Mutating a minibinder against a CoA-binding protein

The target was a CoA-binding protein from a Candidatus Aminicenantes bacterium, possibly a single domain of it.

Target sequence: MVTPEIREALEILKKARTLAVVGATPHQEKYGYKILEALQAAGYQVLPVNPKYDAIAGVTCFPSLQALPLKPEIVVTVVPPEVTARIVDECSQLGLPVIWMQPGSWSEEIVARARDYGLKVVHDLCLLFSLKNLNFPDPSF

Starting binder sequence: SEEYYREVYRLLRKYFGDQEDLIFKFMSVMFDLGDDEEFFEEFMRRFRELMDEWLRNGRRESKEEFARKLRKFMHEFMRRRFREQERRDR

Computed backbone of the complex, before any changes:
């Protein structure tokens, strides 16, 4: 039913245990907050990344990917494309093999560059919607 | 609400049932916007305007052409949302 690309994204999410969220925020109405709560509730180890904050939702927040105490299996971007571009370069430098770019957090050039680095790229999909809908097309909301 | 999401999903299946990636991405955007009422309501208003225009004009654009327009709309909307959120946070 779903395309091979979406199916692969769902498998990546199923297998992961540790995710970094670049663009995490303490503002509870925003996706960058909601994703932390939902991932924790689902049993993932979540590493918030945002240089503005020391802690978000009771979890230590790190200033950068370089500062993380362990390597995340997925780096999620919830930031403008310009920031995602820098995160792509960092993922390559740090050997972080998977980047998940939320809707609006990407451009064609950024995706192409990430793929040229050999990164596995998921783009333009909401991670939480994907997690709730691993058996699409019978969606859960 | 969950009922509203299901209603939109059924509408998308009605017109784009063979374009599963479009439906998945559209629902992803709705879910991403979630409780951010300002952006959610604007997104849905713009979507309804695009759909109404397409349907009212006798579907002069093919389904595939309209689907590409809708994908472009979603992408541009979600990118703009980030810029507007940054301005409000300043």
């Amino acid at each position: 039913m779903v395309t091979p690309e979406i199916r692969e994204a769902l498998e990546i999410l199923k297998k992961a245990r540790t995710l970094a969220v670049v663009g995490a925020t303490p503002h509870q109405e925003k996706y960058g907050y909601k994703i932390l709560e939902a991932l924790q509730a689902a049993g993932y180890q979540v590493l918030p990344v945002n240089p503005k904050y020391d802690a978000i939702a009771g979890v230590t927040c790190f200033p950068s990917l370089q500062a993380l105490p362990l390597k995340p299996e997925i780096v999620v971007t919830v930031v403008p494309p310009e920031v995602t571009a820098r995160i792509v370069d960092e993922c390559s430098q740090l050997g972080l093999p998977v980047i998940w770019m939320q809707p609006g957090s990407w451009s064609e050039e950024i995706v192409a560059r990430a793929r040229d680095y050999g990164l596995k790229v998921v783009h333009d999909l909401c991670l939480l919607f994907s997690l709730k809908n691993l058996n699409f097309p019978d969606p859960s909301f | 609400s969950e009922e509203y999401y299901r209603e939109v999903y059924r509408l998308l299946r009605k017109y784009f049932g063979d374009q599963e990636d479009l439906i998945f991405k559209f629902m992803s955007v709705m879910f991403d916007l979630g409780d951010d009422e300002e952006f959610f309501e604007e997104f849905m208003r713009r979507f309804r305007e695009l759909m109404d225009e397409w349907l009212r004009n006798g579907r002069r654009e093919s389904k595939e052409e309209f689907a590409r327009k809708l994908r472009k709309f979603m992408h541009e909307f979600m990118r703009r949302r980030f810029r507007e959120q940054e301005r409000r946070d300043r």

All structures and changes in binding described here were predicted by a computational model, and none was measured.

Step 1 mutated binder Lys25 to Glu and Gln85 to His in the starting design, the first template. Lys25 had rested against target Asp124 and Leu125, while Gln85 only grazed target Lys30. Predicted affinity decreased. Glu25 placed a negative charge beside Asp124 and left Leu125, and His85 made no stable contact. Repulsion was a likely cause, though the mutations were not separated.

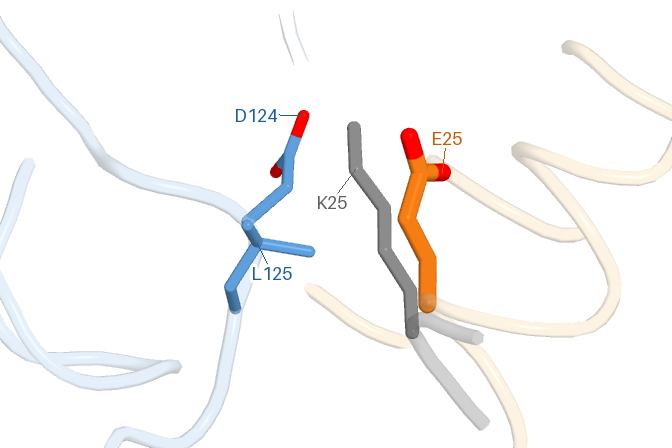
Binder Lys25 to Glu near target Asp124 and Leu125, with the old side chain gray, the new one orange and target residues blue. Each close-up shows one of several predicted models, with close polar atoms joined by dashes; the text goes by what most predictions agree on, which may be fewer bonds.

Step 2 changed His75 to Trp in binder helix 4, where the histidine lay against target Trp106. The calculation strongly disfavored it. Trp75 still touched Trp106, but nearby binder Arg79 lost target Gly104. The larger ring may have nudged the helix out of place.

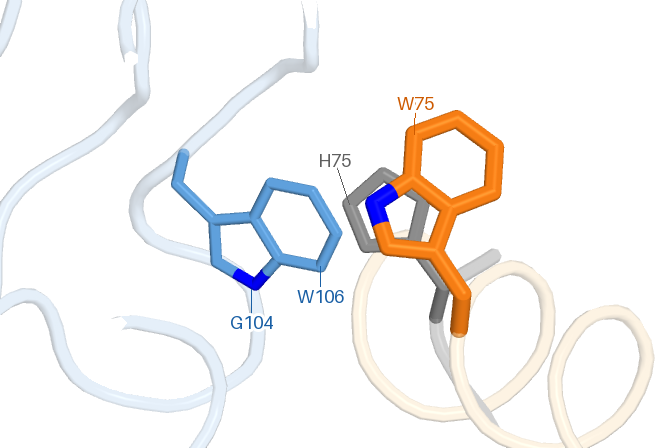
Binder His75 to Trp, with target Gly104 and Trp106.

Step 3 combined Glu2 to Pro with Asp35 to Asn. Glu2 had touched target Phe141, and Asp35, in a binder loop, had formed a salt bridge with target Lys34. The pair was expected to hurt. Pro2 had no lasting contact, and neutral Asn35 stayed against Lys34 without the charge pairing. Either loss could have been responsible.

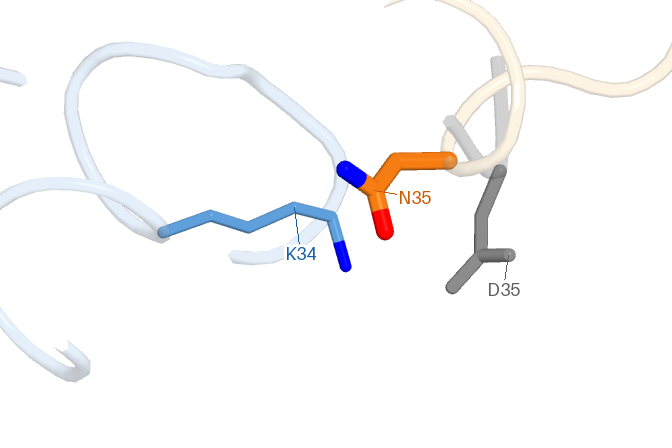
Binder Asp35 to Asn, with target Lys34.

In step 4, Met78 to Leu and Arg79 to His altered binder helix 4, where Met78 had met target Pro103 and Arg79 had lain along target Pro81 and Gly104. Predicted affinity fell sharply. Leu78 kept Pro103, but His79 gave up both partners and merely brushed target Trp106. Shorter, less flexible side chains may have fitted these target loops poorly.

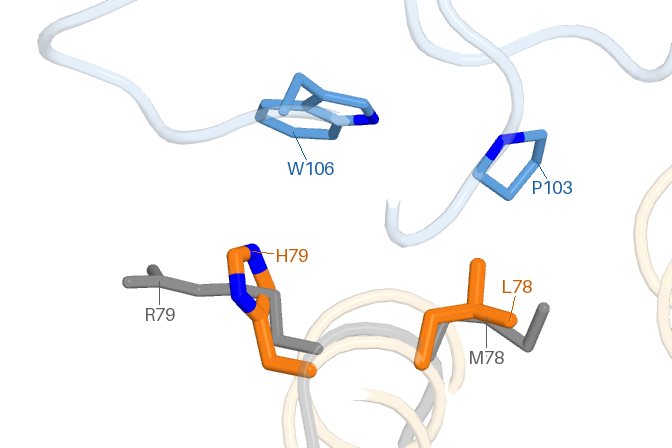
Binder Arg79 to His and Met78 to Leu, with target Pro103 and Trp106 and the old binder overlaid on the new pose.

Step 5 introduced Tyr9 to Leu and Phe82 to Leu. Tyr9, in binder helix 1, had contacted target Phe136 and Pro139 and hydrogen-bonded to the backbone of target Pro137. Phe82 had covered target Val78, Val79, Pro80, Gly104 and Ser105. The calculation disfavored the pair. Leu9 retained only Pro139, and Leu82 no longer reached Val79 or Pro80, so both probably covered less surface than the rings had.

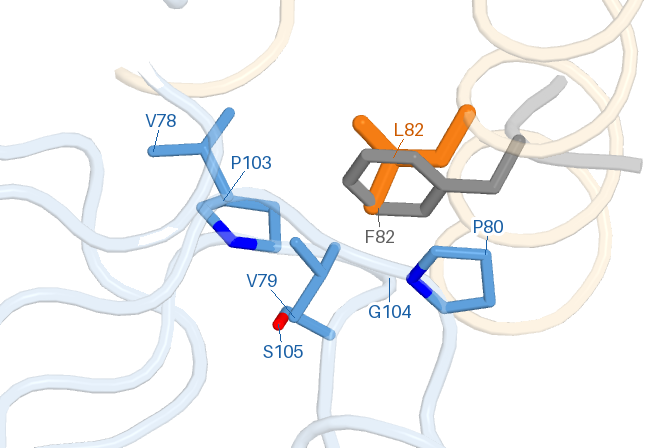
Binder Phe82 to Leu, with target Val78 to Pro80 and Pro103 to Ser105.

Step 6 made Glu2 to Met and Tyr9 to His, at the binder positions facing target Phe141 and the target stretch from Phe136 to Pro139. This was expected to hurt considerably. Met2 preserved the Phe141 contact, whereas His9, like leucine, held only Pro139. Tyrosine's reach and hydroxyl may have mattered, although position 9 was not changed alone.

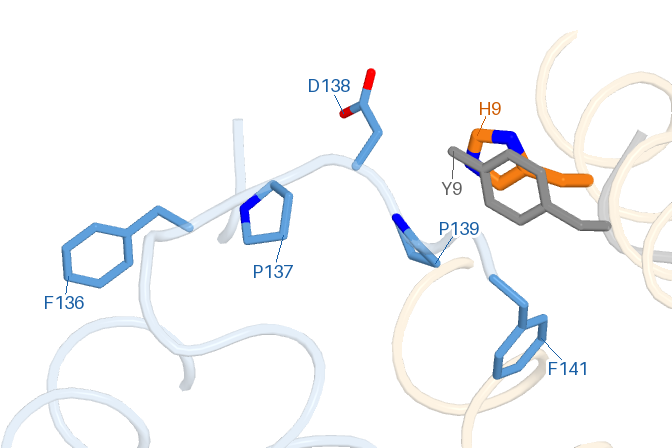
Binder Tyr9 to His, with target Phe136 to Pro139 and Phe141.

Step 7 took Phe82 to Leu by itself, replacing the binder ring that spanned the target loops around Val79 and Gly104. Predicted affinity went down. Leu82 again missed target Val79 and Pro80, suggesting that it was too short for the site. This mutation was thus unfavorable even with binder Tyr9 in place.

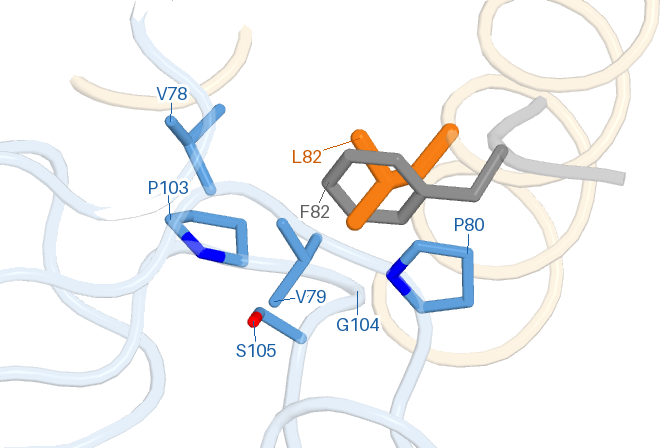
Binder Phe82 to Leu alone, with target Val78 to Pro80 and Pro103 to Ser105.

Step 8 changed Phe31 to Tyr in binder helix 2. The phenylalanine had sat against target Cys126, Leu128, Phe129, Lys132 and Phe141. The mutation was favored by the calculation and entered the template. Tyr31 kept all these partners except Phe141 and showed no new hydrogen bond, so the contacts did not explain the gain. A hydroxyl might suit the partly polar surroundings of Lys132.

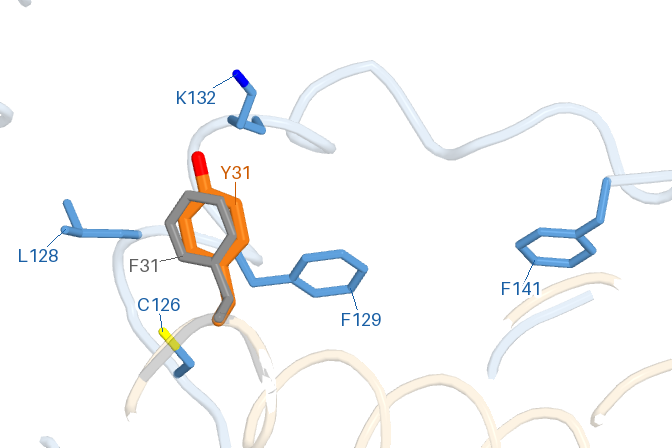
Binder Phe31 to Tyr, with target Cys126, Leu128, Phe129, Lys132 and Phe141.

Step 9 paired Glu20 to Arg with Arg83 to Lys. In the new template, Glu20 had hydrogen-bonded to the backbone of target Met1, and Arg83 had formed a salt bridge with target Glu82. A large decrease in predicted affinity followed. Arg20 touched Met1 without the hydrogen bond, and Lys83 found no steady partner. Keeping the positive charge had not preserved the bridge, perhaps because lysine lacks arginine's reach.

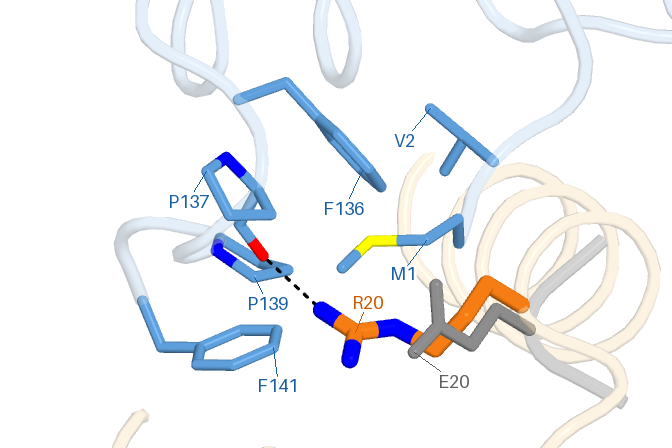
Binder Glu20 to Arg, with target Met1, Val2, Phe136, Pro137, Pro139 and Phe141.

Step 10 brought in Arg83 to Ile and Asp89 to Tyr, at binder residues that had made salt bridges with target Glu82 and Lys30, respectively. The result was heavily disfavored by the calculation. Ile83 was out of contact, while Tyr89 lay against target His27 and Lys30 and hydrogen-bonded to target Glu29 and, through its own backbone, Lys52. These additions apparently could not offset the lost charge pairs.

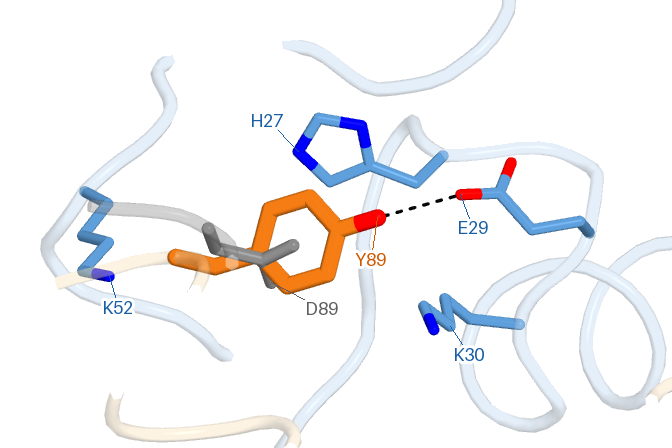
Binder Asp89 to Tyr, with target His27, Glu29, Lys30 and Lys52.

Step 11 made Lys25 to Arg and Arg79 to Gln. Lys25 had been next to target Asp124 and Leu125, and Arg79 next to target Pro81 and Gly104. Predicted affinity increased, and both mutations were carried forward. Arg25 formed salt bridges with target Glu5 and Asp124 and hydrogen bonds to the backbone of target His123 and Asp124. Gln79 kept the old packing and added a hydrogen bond to the target Trp106 backbone. Either could have helped, and arginine's broad, positive tip seemed well matched to the acidic patch.

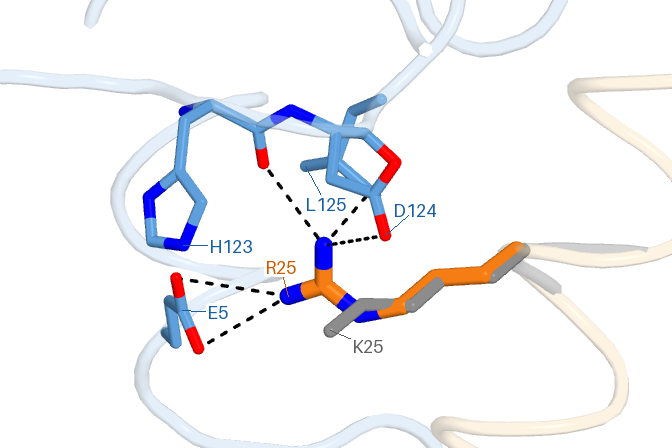
Binder Lys25 to Arg, with target Glu5, His123, Asp124 and Leu125.

Step 12 combined Tyr31 to Phe with Arg83 to Glu. Tyr31 had contacted target Cys126, Leu128, Phe129, Lys132 and Phe141 in this template, and Arg83 had lain over target Pro80 and Pro81 while pairing with Glu82. These were expected to hurt. Phe31 kept the same neighbors, but Glu83 made no stable contact, as might happen to an acid near another acid. Undoing step 8 may also have contributed.

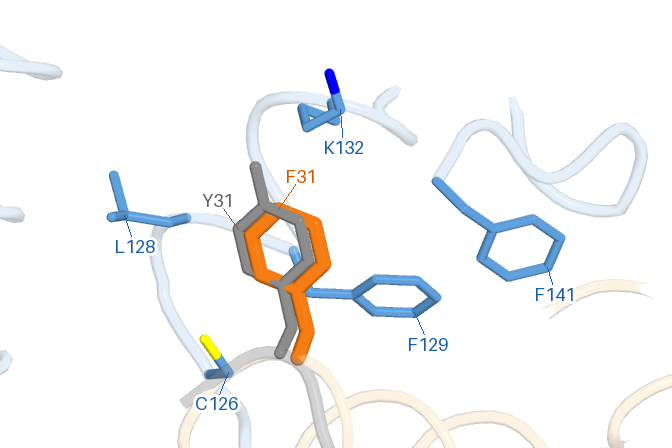
Binder Tyr31 to Phe, with target Cys126, Leu128, Phe129, Lys132 and Phe141.

Step 13 introduced Met74 to Lys and Glu86 to Tyr in binder helix 4. Met74 had lacked a consistent target partner, and Glu86 had touched target Pro80. The calculation favored the pair, which joined the template. Lys74 formed a salt bridge with target Asp124, and Tyr86 covered target Val83 as well as Pro80. A positive charge beside an acid and a ring on a nonpolar surface were both plausible sources of the gain.

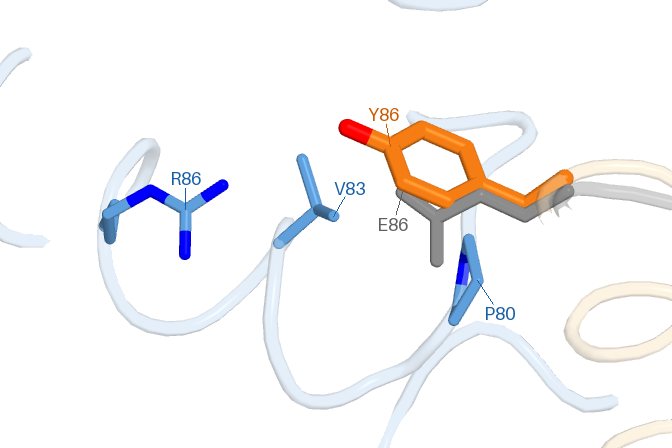
Binder Glu86 to Tyr, with target Pro80, Val83 and Arg86.

In step 14, the mutations were Met27 to His and Met78 to Arg. These binder methionines had rested on target Phe129 and Pro139, and on target Pro103, respectively. Predicted affinity dropped steeply. His27 lost Pro139, and Arg78 lay against Pro103 and target Gly104 without a salt bridge. Putting polar groups on these nonpolar surfaces was probably costly.

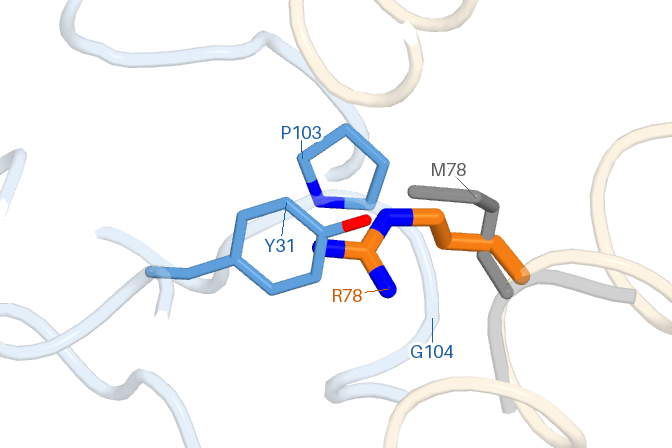
Binder Met78 to Arg, with target Tyr31, Pro103 and Gly104.

Step 15 made Phe82 to Met and Arg90 to Gln. Phe82 had by then added target Gln102 to its earlier partners, while Arg90, the binder's terminal residue, only skimmed target Lys52. Predicted affinity was essentially unchanged, and the template stayed as it was. Met82 kept every partner but Gln102, and Gln90 remained marginal, so the packing was largely preserved.

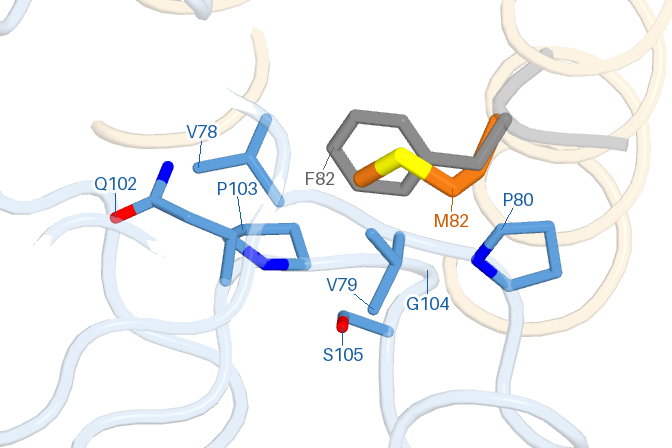
Binder Phe82 to Met, with target Val78 to Pro80 and Gln102 to Ser105.

Step 16 isolated Phe82 to Met, at the same site between the target's Val79 and Gly104 loops. The calculation was indifferent, and the mutation was not kept. Unlike leucine, methionine reached target Val79 and Pro80, suggesting that nonpolar reach mattered more than aromaticity. By comparison with step 15, binder Arg90 to Gln had done little.

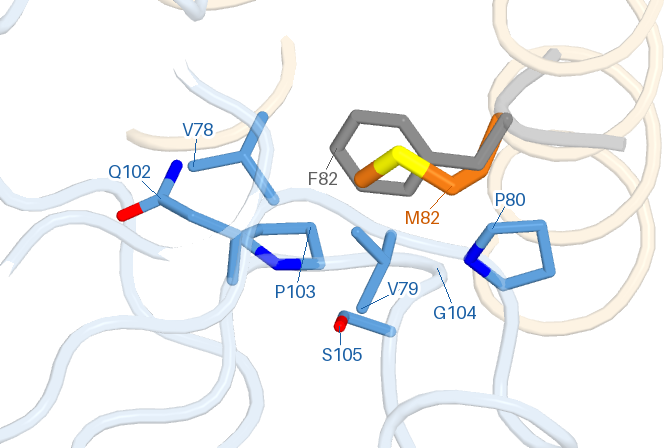
Binder Phe82 to Met alone, with target Val78 to Pro80 and Gln102 to Ser105.

Step 17 changed Tyr5 to Met in binder helix 1, where the ring had leaned on target Phe141. It was expected neither to help nor to hurt, and was not adopted. Met5 maintained the contact, which apparently did not need a ring.

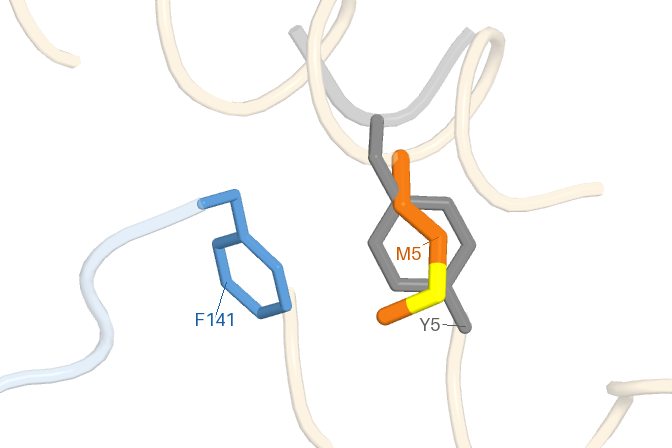
Binder Tyr5 to Met, with target Phe141.

Step 18 paired Tyr31 to Phe with Arg83 to Pro. Tyr31 had touched target Leu128, Phe129 and Lys132, and Arg83 had engaged target Pro80, Pro81 and Glu82. The pair was strongly disfavored by the calculation. Phe31 retained its partners, but Pro83 lost all three and may have distorted binder helix 4, since proline cannot donate a backbone hydrogen bond. Every Arg83 replacement had lost the salt bridge, though always alongside another mutation.

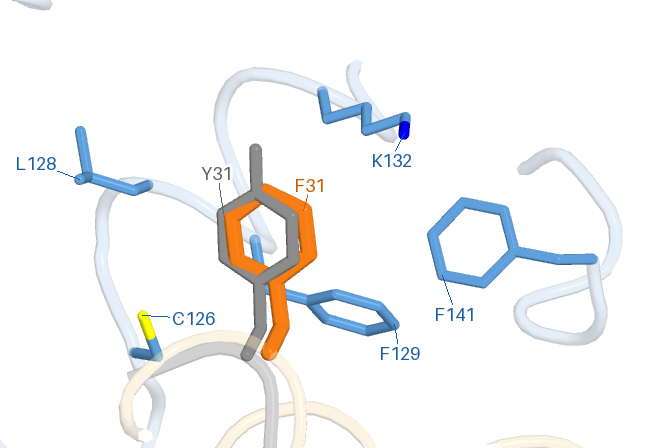
Binder Tyr31 to Phe, with target Cys126, Leu128, Phe129, Lys132 and Phe141.

Step 19 made Tyr5 to Ala and Arg90 to Tyr, at binder residues that had contacted target Phe141 and, faintly, target Lys52. Predicted affinity declined. Ala5 still touched Phe141, and Tyr90 settled against target Gly23, Asn50 and Pro51. Alanine may have offered less surface than tyrosine or methionine, but the contacts left the cause uncertain.

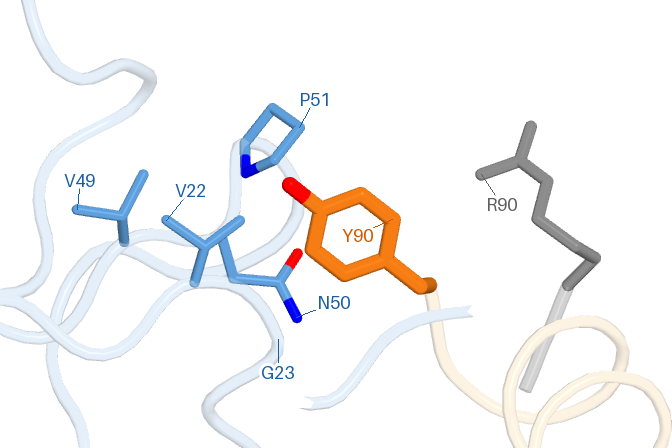
Binder Arg90 to Tyr, with target Val22, Gly23, Val49, Asn50 and Pro51 and the old binder overlaid on the new pose.

The best design was the template from step 13, carrying Lys25 to Arg, Phe31 to Tyr, Met74 to Lys, Arg79 to Gln and Glu86 to Tyr. The calculation favored it by a wide margin over the start, and its interface was predicted with confidence.

Final binder sequence: SEEYYREVYRLLRKYFGDQEDLIFRFMSVMYDLGDDEEFFEEFMRRFRELMDEWLRNGRRESKEEFARKLRKFKHEFMQRRFREQYRRDR

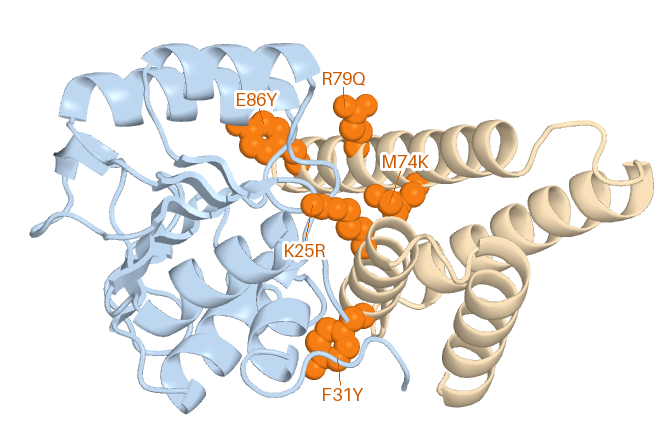
The final complex, with the target pale blue, the binder pale orange and side chains that differ from the start as orange spheres.

Overall, the predictions favored nonpolar coverage of two target surfaces. Binder helix 2 placed Phe24, Met27 and Tyr31 around target Phe129, with tyrosine preferred to phenylalanine at 31, while binder Tyr9 and a Tyr or Met at 5 covered the target's tail. Binder helix 4 covered the target's Pro80 and Pro103 loops with Met78, Tyr86 and a far-reaching Phe or Met at 82, and met target Trp106 with His75 and Gln79.

Around those surfaces, the favored designs matched the target's charges: binder Arg25 with target Glu5, binder Lys74 with target Asp124, binder Arg83 with target Glu82, and binder Asp35 with target Lys34. The calculation disfavored Trp75 and Leu82 individually. On the weaker evidence of paired mutations, it also argued against an acid at binder position 25, polar residues at 27 and 78, His at 79, smaller side chains at 9, and giving up binder Glu20, Asp35, Arg83 or Asp89.